The target is an ASCH domain-containing protein from Oscillatoriales.

Target sequence, possibly a single domain of the protein: MESTQAIQDVKEITFPATVVSIINRYKLAINRGTIHGLKEGQRVLVYRMSEEELRDPNSGESLGYLEIVKGKGRIIHVQEKISTIESDQKQFRRMATKRTGLYGSGEEVMETLDELIPFEDPEVGDMVKPI

Starting antibody Fv, numbered sequentially along each chain: VH: DVQLQESGPSLVKPSQTLSLTCSVTGDSVSSHLNSWIRKFPGNRLEYMGYVSSTGLTNYNPSLKSRISITRDTSKNQYYLDLNSVTTEDTATYYCANGNYKYWGQGTLVTVSA VL: DIVLTQSPATLSVTPGNSVSLSCRASQSVDDVLHWYQQKSHESPRLLIKYADELESGIPSRFSGSGSGTDFTLSINSVETEDFGMYFCQQTRSFPFTFGGGTKLEIK

Predicted starting complex, target first:
Amino acid sequence: MESTQAIQDVKEITFPATVVSIINRYKLAINRGTIHGLKEGQRVLVYRMSEEELRDPNSGESLGYLEIVKGKGRIIHVQEKISTIESDQKQFRRMATKRTGLYGSGEEVMETLDELIPFEDPEVGDMVKPI
Amino acid sequence: DVQLQESGPSLVKPSQTLSLTCSVTGDSVSSHLNSWIRKFPGNRLEYMGYVSSTGLTNYNPSLKSRISITRDTSKNQYYLDLNSVTTEDTATYYCANGNYKYWGQGTLVTVSA
Amino acid sequence: DIVLTQSPATLSVTPGNSVSLSCRASQSVDDVLHWYQQKSHESPRLLIKYADELESGIPSRFSGSGSGTDFTLSINSVETEDFGMYFCQQTRSFPFTFGGGTKLEIK
Repeated sequence: MESTQAIQDVKEITFPATVVSIINRYKLAINRGTIHGLKEGQRVLVYRMSEEELRDPNSGESLGYLEIVKGKGRIIHVQEKISTIESDQKQFRRMATKRTGLYGSGEEVMETLDELIPFEDPEVGDMVKPI
Repeated sequence: DVQLQESGPSLVKPSQTLSLTCSVTGDSVSSHLNSWIRKFPGNRLEYMGYVSSTGLTNYNPSLKSRISITRDTSKNQYYLDLNSVTTEDTATYYCANGNYKYWGQGTLVTVSA
Repeated sequence: DIVLTQSPATLSVTPGNSVSLSCRASQSVDDVLHWYQQKSHESPRLLIKYADELESGIPSRFSGSGSGTDFTLSINSVETEDFGMYFCQQTRSFPFTFGGGTKLEIK
């Protein structure tokens, strides 16, 4: 089992990964694959770094930079050096719909629909890390 | 509140290098994929290439090895160099970022002897 | 390269009427197709992203539809400020490409 050396190599070069292609608003390609230890089902955060440094208002201590979240997803396909991630966040929307009532009249009903949330303004160069 | 502004020569002679600067305010070049796009006479738009938030570049094959896009994060600028220009490179040059939400005003560059 | 063919090249309309502009891709771009308006002496203005998402600050009379190879920009009740050029762009495959544009003009 060669996992000790591979684990160290993976830690040194694997994350954050980078978005290299926008397949659609729900699917992104990233520059890490099987040689980096990525597997289907692994959950990830897609983000970019804010340029605004945050400071503790009481002490003045630098807290670092805020991550601007583009979305959360899951690896759905892994190639040697590339992985595909898909958004896995869902939104329950309450929507008015019409359906035929008992005597053929239109009837407005509120339904809850389970909709996938797209990544928010994804861009080549966005960062990706495990969660 | 992100603003981009192109600057550089308005006239370049054939065979010279066209060099343009995009100055960015309101956010960092390190936070965006930063693009160069040009519009030819006759309203044809061409995507020239980009430098990403992490410094990766990609160039339109139509420009082959004539193009270079670079950045200087300390000046919050990114640049276009286009080598060996001809009159066919006459166009209005735009910089853009923010998933193409933010564009500079454009700068007309004329290539003539 | 993915070729985007916009039609018609010019569209004349009386203000108040509705129009549809077409963009056809030479191969599938999924939903990664964006629409821009460009008026004379101005920079392009993003209207629609990912085929059907209205950009913040754009009037709701603009809408987009389509996926794959066939896309439509619709303008309900055209206003005088809407006249100008309209471009589609794909960012699915590099190099990213633009359509040839549709000129919207007063009839």

All structures and effects on binding described here are computational predictions, not measurements.

## Trial 1: heavy-chain 33 and 54, light-chain 49

For the heavy-chain Leu33Thr/Thr54Asn plus light-chain Lys49Asp variant, predicted affinity holds about steady. Thr33 keeps the backbone hydrogen bond to target Glu123 but trades leucine's packing for a hydrogen bond to the backbone of target Val124, while Asn54 bonds to target Thr18. In the light-chain framework, Asp49 replaces a salt bridge to target Asp121 with a like-charge pairing. Gains and losses may cancel, and the starting design remains the parent.

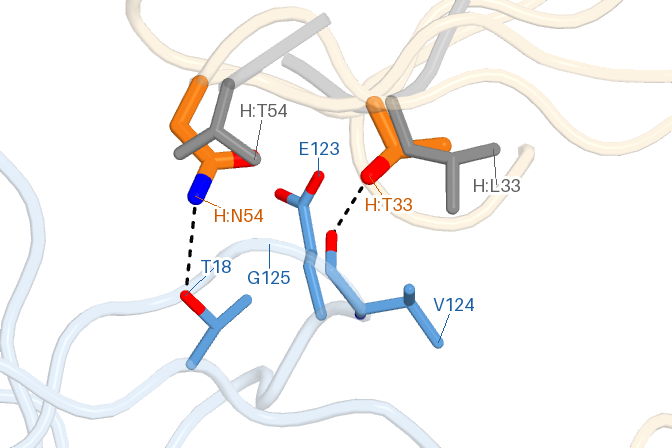
Heavy-chain Leu33Thr/Thr54Asn near target Thr18, Glu123, Val124 and Gly125, with old side chains gray, new ones orange and target residues blue. Here and below, any dashes link polar atoms that lie close in one sampled model; some don't hold up in repeat predictions, and the text doesn't count them.

## Trial 2: heavy-chain 54, light-chain 30 and 91

Variant heavy-chain Thr54Ile plus light-chain Asp30Tyr/Thr91Ala, scored against the target: a predicted loss in affinity. Ile54 packs against target Thr18 and Gly125, and Ala91 gives up only a faint contact. Tyr30, in CDR-L1, rests on target Ile23 but loses aspartate's hydrogen bond and packing with target Asn24. That polar pairing may be worth more than the added hydrophobic contact. The parent stays.

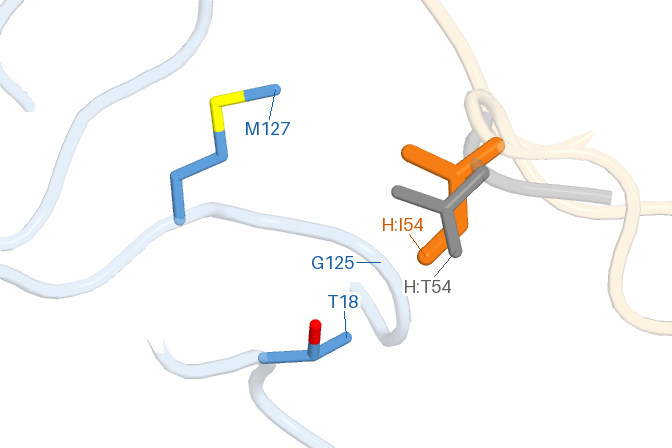
Heavy-chain Thr54Ile near target Thr18, Gly125 and Met127.

## Trial 3: heavy-chain 53

The heavy-chain Ser53Lys variant is predicted to bind the target worse. In CDR-H2, Ser53 hydrogen-bonds to the backbone of target Gly125. Lysine gives that up, forming salt bridges with target Glu123 and Asp126 but also approaching the positive target Lys70. The new ion pairs apparently do not repay the loss of a short, well-placed hydroxyl, so serine stays.

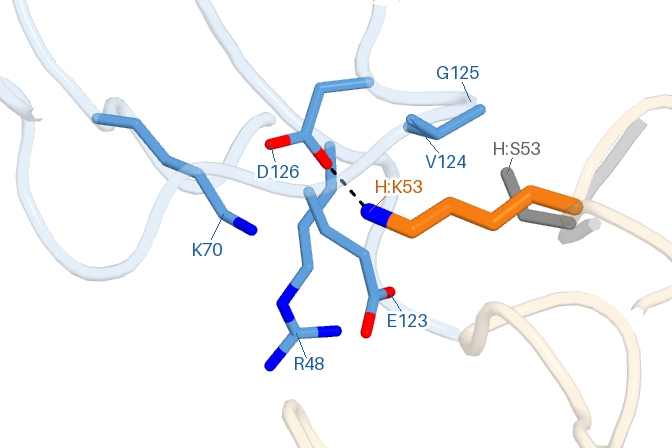
Heavy-chain Ser53Lys among target Lys70, Glu123, Gly125 and Asp126.

## Trial 4: heavy-chain 31 and 99, light-chain 30

For the heavy-chain Ser31Asp/Asn99Phe plus light-chain Asp30Asn variant, predicted affinity declines. Asp31 bonds to the backbone of target Glu51 but sets one negative charge beside another. Phe99, in CDR-H3, loses asparagine's hydrogen bond to the target Asp121 backbone and its packing. Light-chain Asn30 leaves target Asn24 for the backbone of target Ile23. Any of these could be responsible, and none is kept.

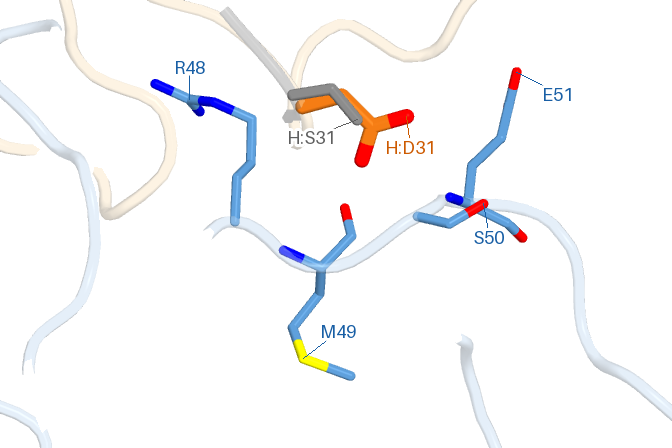
Heavy-chain Ser31Asp near target Arg48, Met49 and Glu51.

## Trial 5: heavy-chain 30, light-chain 31 and 53

Variant heavy-chain Ser30Thr plus light-chain Asp31Glu/Glu53Ser, scored against the target: lower predicted affinity. Heavy-chain 30 makes no lasting contact either way. Glu31 preserves aspartate's bonds to target Arg25, whereas light-chain Ser53 reduces a salt bridge with that arginine to a hydrogen bond. Light-chain Asp30 also stops packing on target Asn24. A looser hold on this target loop may explain the drop, and the parent stands.

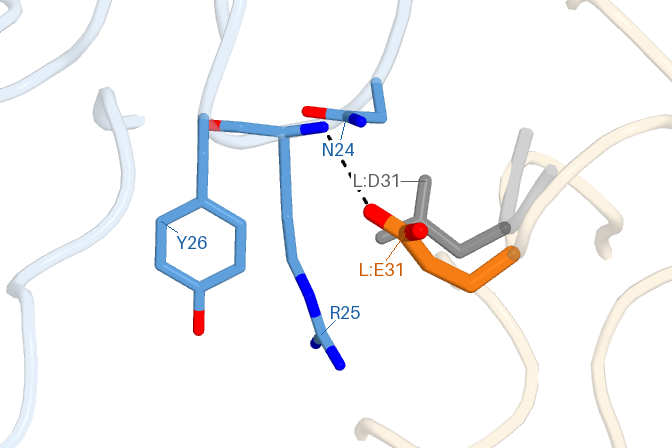
Light-chain Asp31Glu beside target Asn24, Arg25 and Tyr26.

## Trial 6: heavy-chain 32

The heavy-chain His32Arg variant is predicted to bind the target better. In CDR-H1, histidine only grazes target Glu123, while the longer arginine packs against target Arg48. Arginines can stack their flat guanidinium groups despite sharing a charge, which may apply here. Heavy-chain Thr54 also settles against target Thr18, and heavy-chain Asn99 bonds to the backbone of target Pro122.

The salt bridge from heavy-chain Asp27 to target Arg48 disappears, as it does in trials 1 to 4, so its loss does not track the outcome. This variant becomes the parent.

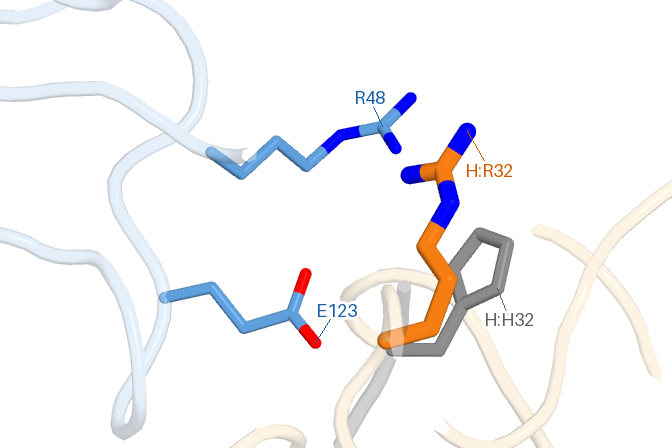
Heavy-chain His32Arg near target Arg48 and Glu123.

## Trial 7: heavy-chain 32

For the heavy-chain Arg32Asp variant, predicted affinity falls sharply. No reliable binding pose emerges, so there are no new contacts to compare. Aspartate might seem the natural partner for target Arg48, but it is probably too short to reproduce arginine's packing and may be repelled by target Glu123. Arg32 stays.

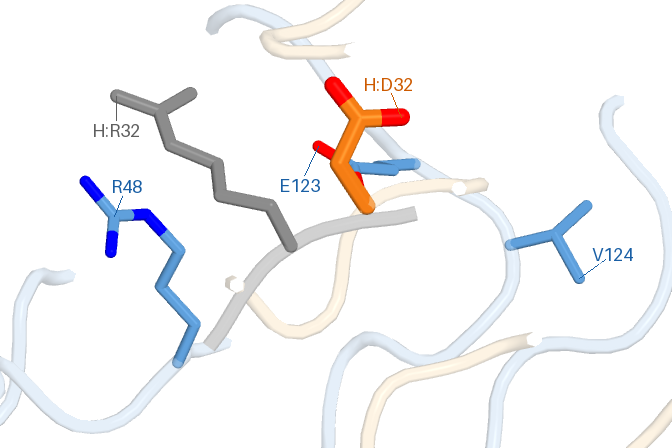
Heavy-chain Arg32Asp, laid onto the parent's pose, near target Arg48, Glu123 and Val124.

## Trial 8: heavy-chain 31 and 53, light-chain 30

Variant heavy-chain Ser31Tyr/Ser53Tyr plus light-chain Asp30Leu, scored against the target: a large predicted loss in affinity. The complex cannot be modelled with confidence. Aromatic rings replace small serines, one of them bonded to target Gly125, and leucine cannot supply the side-chain hydrogen bond to target Asn24. Crowding and lost polar contacts are both plausible causes. The parent is unchanged.

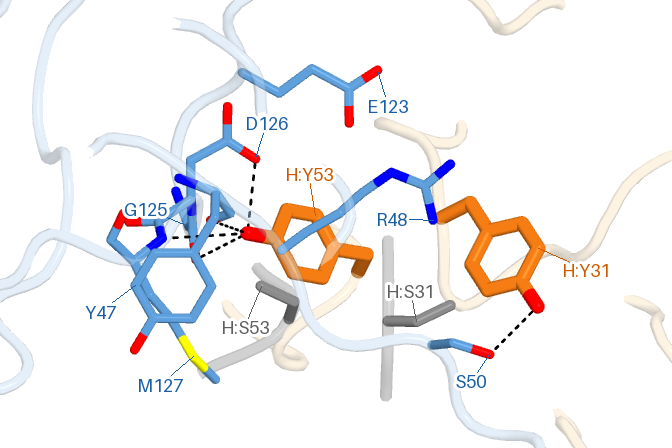
Heavy-chain Ser31Tyr/Ser53Tyr near target Arg48, Ser50, Glu123 and Gly125.

## Trial 9: heavy-chain 98, light-chain 53 and 94

The heavy-chain Gly98Arg plus light-chain Glu53Asp/Phe94Arg variant is predicted to bind the target better. In CDR-L3, Phe94 has no stable contact, whereas Arg94 reaches the backbone of target Val20 with a hydrogen bond. The other changes look unhelpful: the shorter light-chain Asp53 loses the salt bridge to target Arg25, and heavy-chain Arg98 sits near the like-charged target Arg48. The new backbone bond may contribute, but no substitution can be credited alone. All three pass into the new parent.

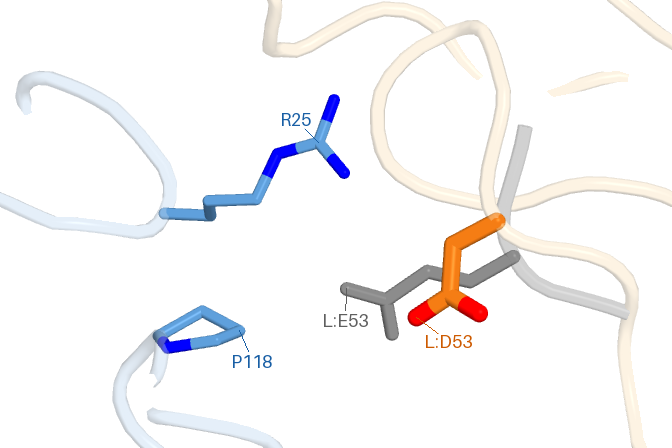
Light-chain Glu53Asp near target Arg25 and Pro118.

## Trial 10: heavy-chain 31, 52 and 98

For the heavy-chain Ser31Asp/Ser52Ile/Arg98Trp variant, predicted affinity drops steeply. No dependable pose is found. In the parent, Ser31 now hydrogen-bonds to target Glu51, so aspartate would again bring like charges together. Ile52 adds bulk near target Val124, and Trp98 puts a large ring in place of a flexible, charged side chain. These effects cannot be separated, and the parent stays.

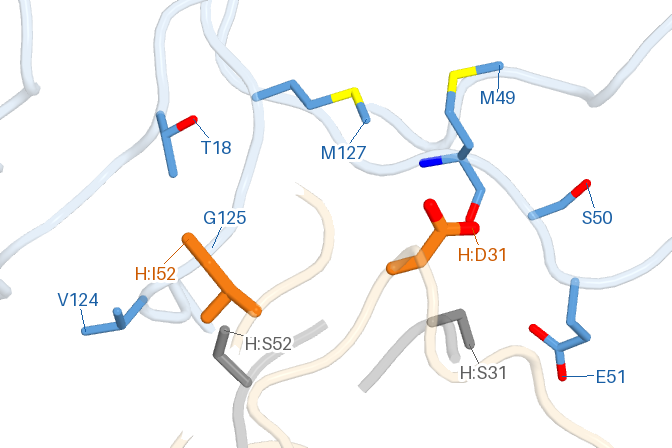
Heavy-chain Ser31Asp/Ser52Ile near target Glu51, Val124 and Gly125.

## Trial 11: heavy-chain 28, light-chain 31 and 92

Variant heavy-chain Ser28Arg plus light-chain Asp31Gly/Arg92Leu, scored against the target: much lower predicted affinity. Arg28 packs on target Glu51 as serine does, without forming a salt bridge. Gly31 loses all of aspartate's hold on target Asn24 and Arg25, and neighboring light-chain Asp30 also lets go of that asparagine. Leu92 still touches target Ile23 but no longer bonds to its backbone. Light-chain Asp53 gains a salt bridge to target Arg25, apparently too little to compensate. Nothing is carried forward.

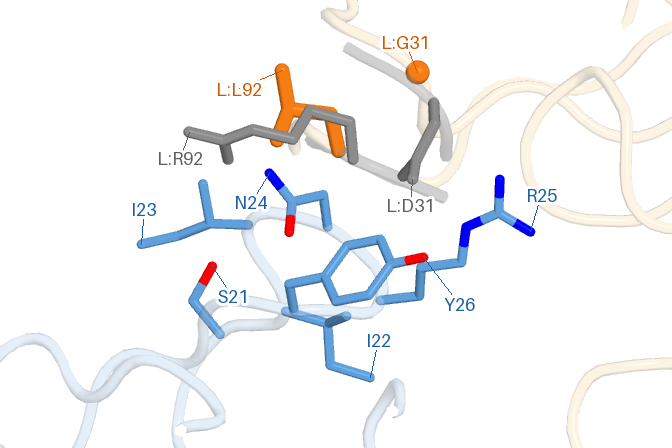
Light-chain Asp31Gly/Arg92Leu near target Ile23, Asn24 and Arg25.

## Trial 12: heavy-chain 53

The heavy-chain Ser53Asp variant is predicted to bind the target far worse. Aspartate loses the hydrogen bond to the target Gly125 backbone and hardly contacts that residue. Heavy-chain Ser28 and Ser31 also stop packing on target Glu51. With lysine and aspartate each unfavorable alone, the site seems to prefer a small neutral hydroxyl to either charge. Serine stays.

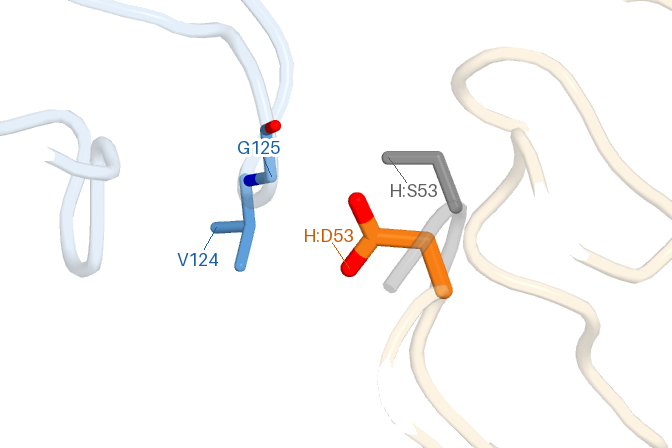
Heavy-chain Ser53Asp beside target Val124 and Gly125.

## Trial 13: heavy-chain 53, light-chain 30 and 49

For the heavy-chain Ser53Arg plus light-chain Asp30Ala/Lys49Arg variant, predicted affinity declines sharply. Arg53 keeps a bond to the target Gly125 backbone and adds packing on target Met127, while Arg49 preserves the salt bridge to target Asp121. The clearest loss is at Ala30, which gives up the hydrogen bond and packing with target Asn24, though arginine's bulk or charge at heavy-chain 53 may also cost. The parent is retained.

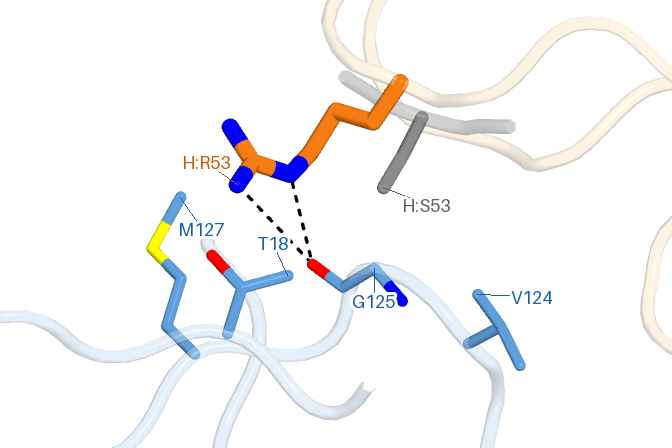
Heavy-chain Ser53Arg near target Thr18, Gly125 and Met127.

## Trial 14: light-chain 91

Variant light-chain Thr91Gly, scored against the target: essentially no change in predicted affinity. This CDR-L3 threonine has no persistent target contact in the parent, and glycine only brushes target Ile22. The side chain seems to contribute little, and the parent keeps threonine.

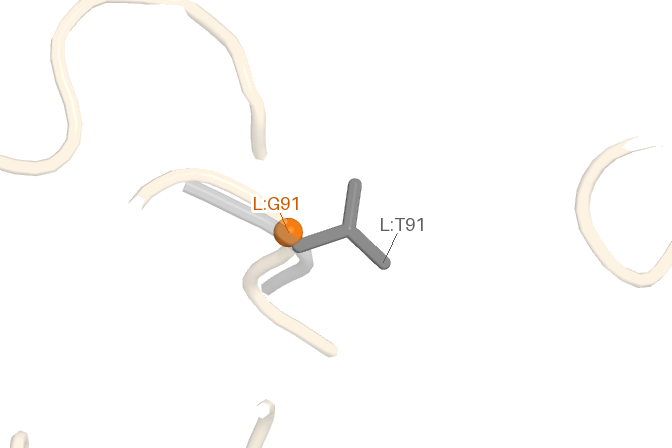
Light-chain Thr91Gly, with no target residue close enough to be drawn.

## Trial 15: heavy-chain 33

The heavy-chain Leu33Phe variant is predicted to bind the target much worse. Phenylalanine packs on target Val124 and Gly125 but loses the backbone hydrogen bond and packing with target Glu123. Heavy-chain Ser53 loses its bond to target Gly125 too, and a new salt bridge from heavy-chain Arg32 to target Glu123 does not make up the deficit. The ring probably takes too much room, since the smaller threonine in trial 1 preserves the backbone bond. Leucine stays.

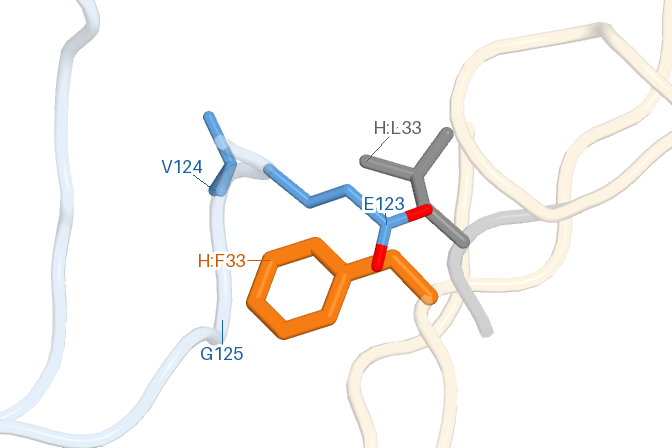
Heavy-chain Leu33Phe against target Glu123, Val124 and Gly125.

## Trial 16: heavy-chain 31, light-chain 31 and 92

For the heavy-chain Ser31Gln plus light-chain Asp31Leu/Arg92Lys variant, predicted affinity falls a long way. The modelled pose is too uncertain to read. Leu31 cannot form the salt bridge to target Arg25, Gln31 may be too long to copy serine's bond to target Glu51, and Lys92 may miss the target Ile23 backbone. As in trial 11, both light-chain positions change together, so neither is isolated. The parent stands.

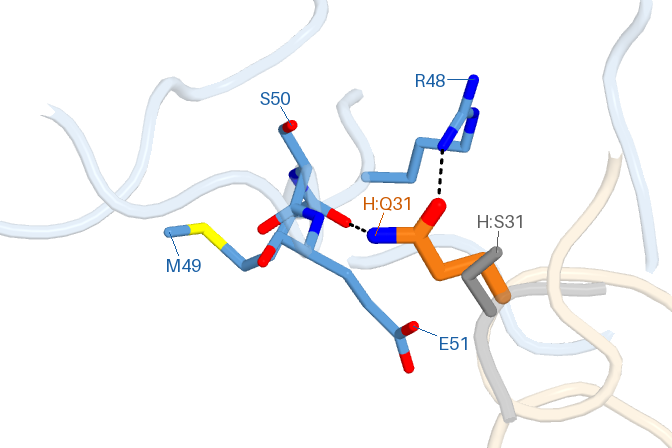
Heavy-chain Ser31Gln near target Arg48, Ser50 and Glu51.

## Trial 17: heavy-chain 28 and 98, light-chain 52

Variant heavy-chain Ser28Leu/Arg98Met plus light-chain Asp52Ser, scored against the target: a large drop in predicted affinity. Leu28 still packs on target Glu51, though heavy-chain Ser31 no longer does. Met98 only skims target Glu123. In CDR-L2, Ser52 loses the salt bridge to target Arg25, which light-chain Asp53 takes up. The acids may not be interchangeable, or Arg98 may matter more than its contacts suggest. The parent is kept.

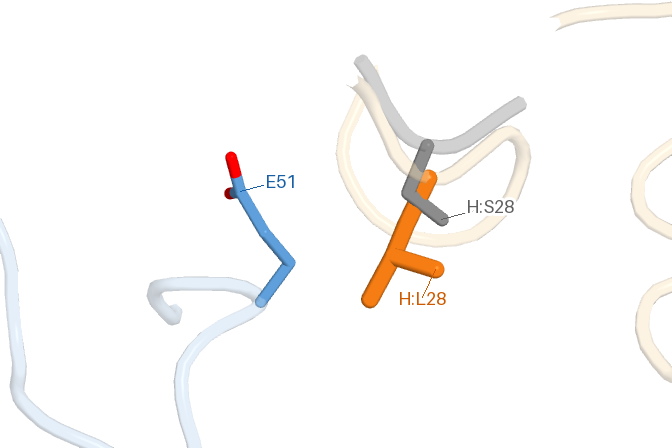
Heavy-chain Ser28Leu beside target Glu51.

## The resulting design

The best design comes from trial 9 and carries heavy-chain His32Arg/Gly98Arg and light-chain Glu53Asp/Phe94Arg. It is predicted to bind far better than the starting design, with a confidently modelled interface.

Its sequence: VH: DVQLQESGPSLVKPSQTLSLTCSVTGDSVSSRLNSWIRKFPGNRLEYMGYVSSTGLTNYNPSLKSRISITRDTSKNQYYLDLNSVTTEDTATYYCANRNYKYWGQGTLVTVSA VL: DIVLTQSPATLSVTPGNSVSLSCRASQSVDDVLHWYQQKSHESPRLLIKYADDLESGIPSRFSGSGSGTDFTLSINSVETEDFGMYFCQQTRSRPFTFGGGTKLEIK

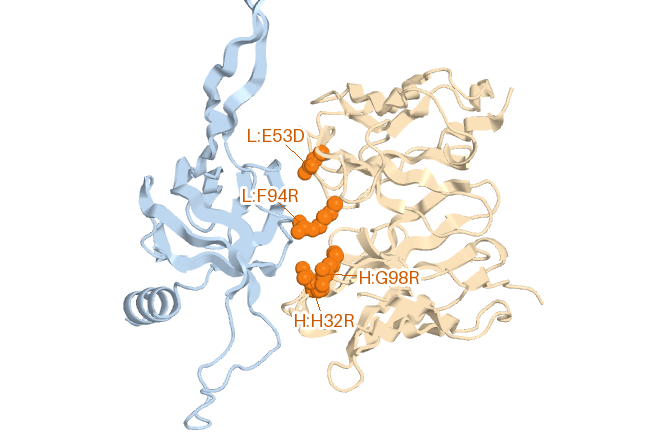
The whole final complex, with the target pale blue, the binder pale orange and side chains that differ from the start as orange spheres.

## What the target wants

Along target Asp121 to Gly125, the predictions favor modest side chains that allow backbone hydrogen bonding. Single substitutions support leucine over phenylalanine at heavy-chain 33, and serine over lysine or aspartate at heavy-chain 53. Heavy-chain Asn99 and light-chain Lys49 also hold this stretch, though neither is tested alone.

Around target Asn24 and Arg25, the predictions favor aspartates at light-chain 30, 31 and 52, with light-chain Tyr50 packing alongside. Every variant that replaces one of these acids fares worse, always in combination with other changes. Arginines at light-chain 92 and 94 suit the backbone of target Ile23 and Val20.

Near target Arg48, the predictions favor arginine at heavy-chain 32 and accommodate another at 98, despite the like charges. Beside target Glu51, they lean toward serine at heavy-chain 31. The changes to avoid are an acid at heavy-chain 32, extra bulk at heavy-chain 33 or 53, and trading established polar contacts for hydrophobic packing.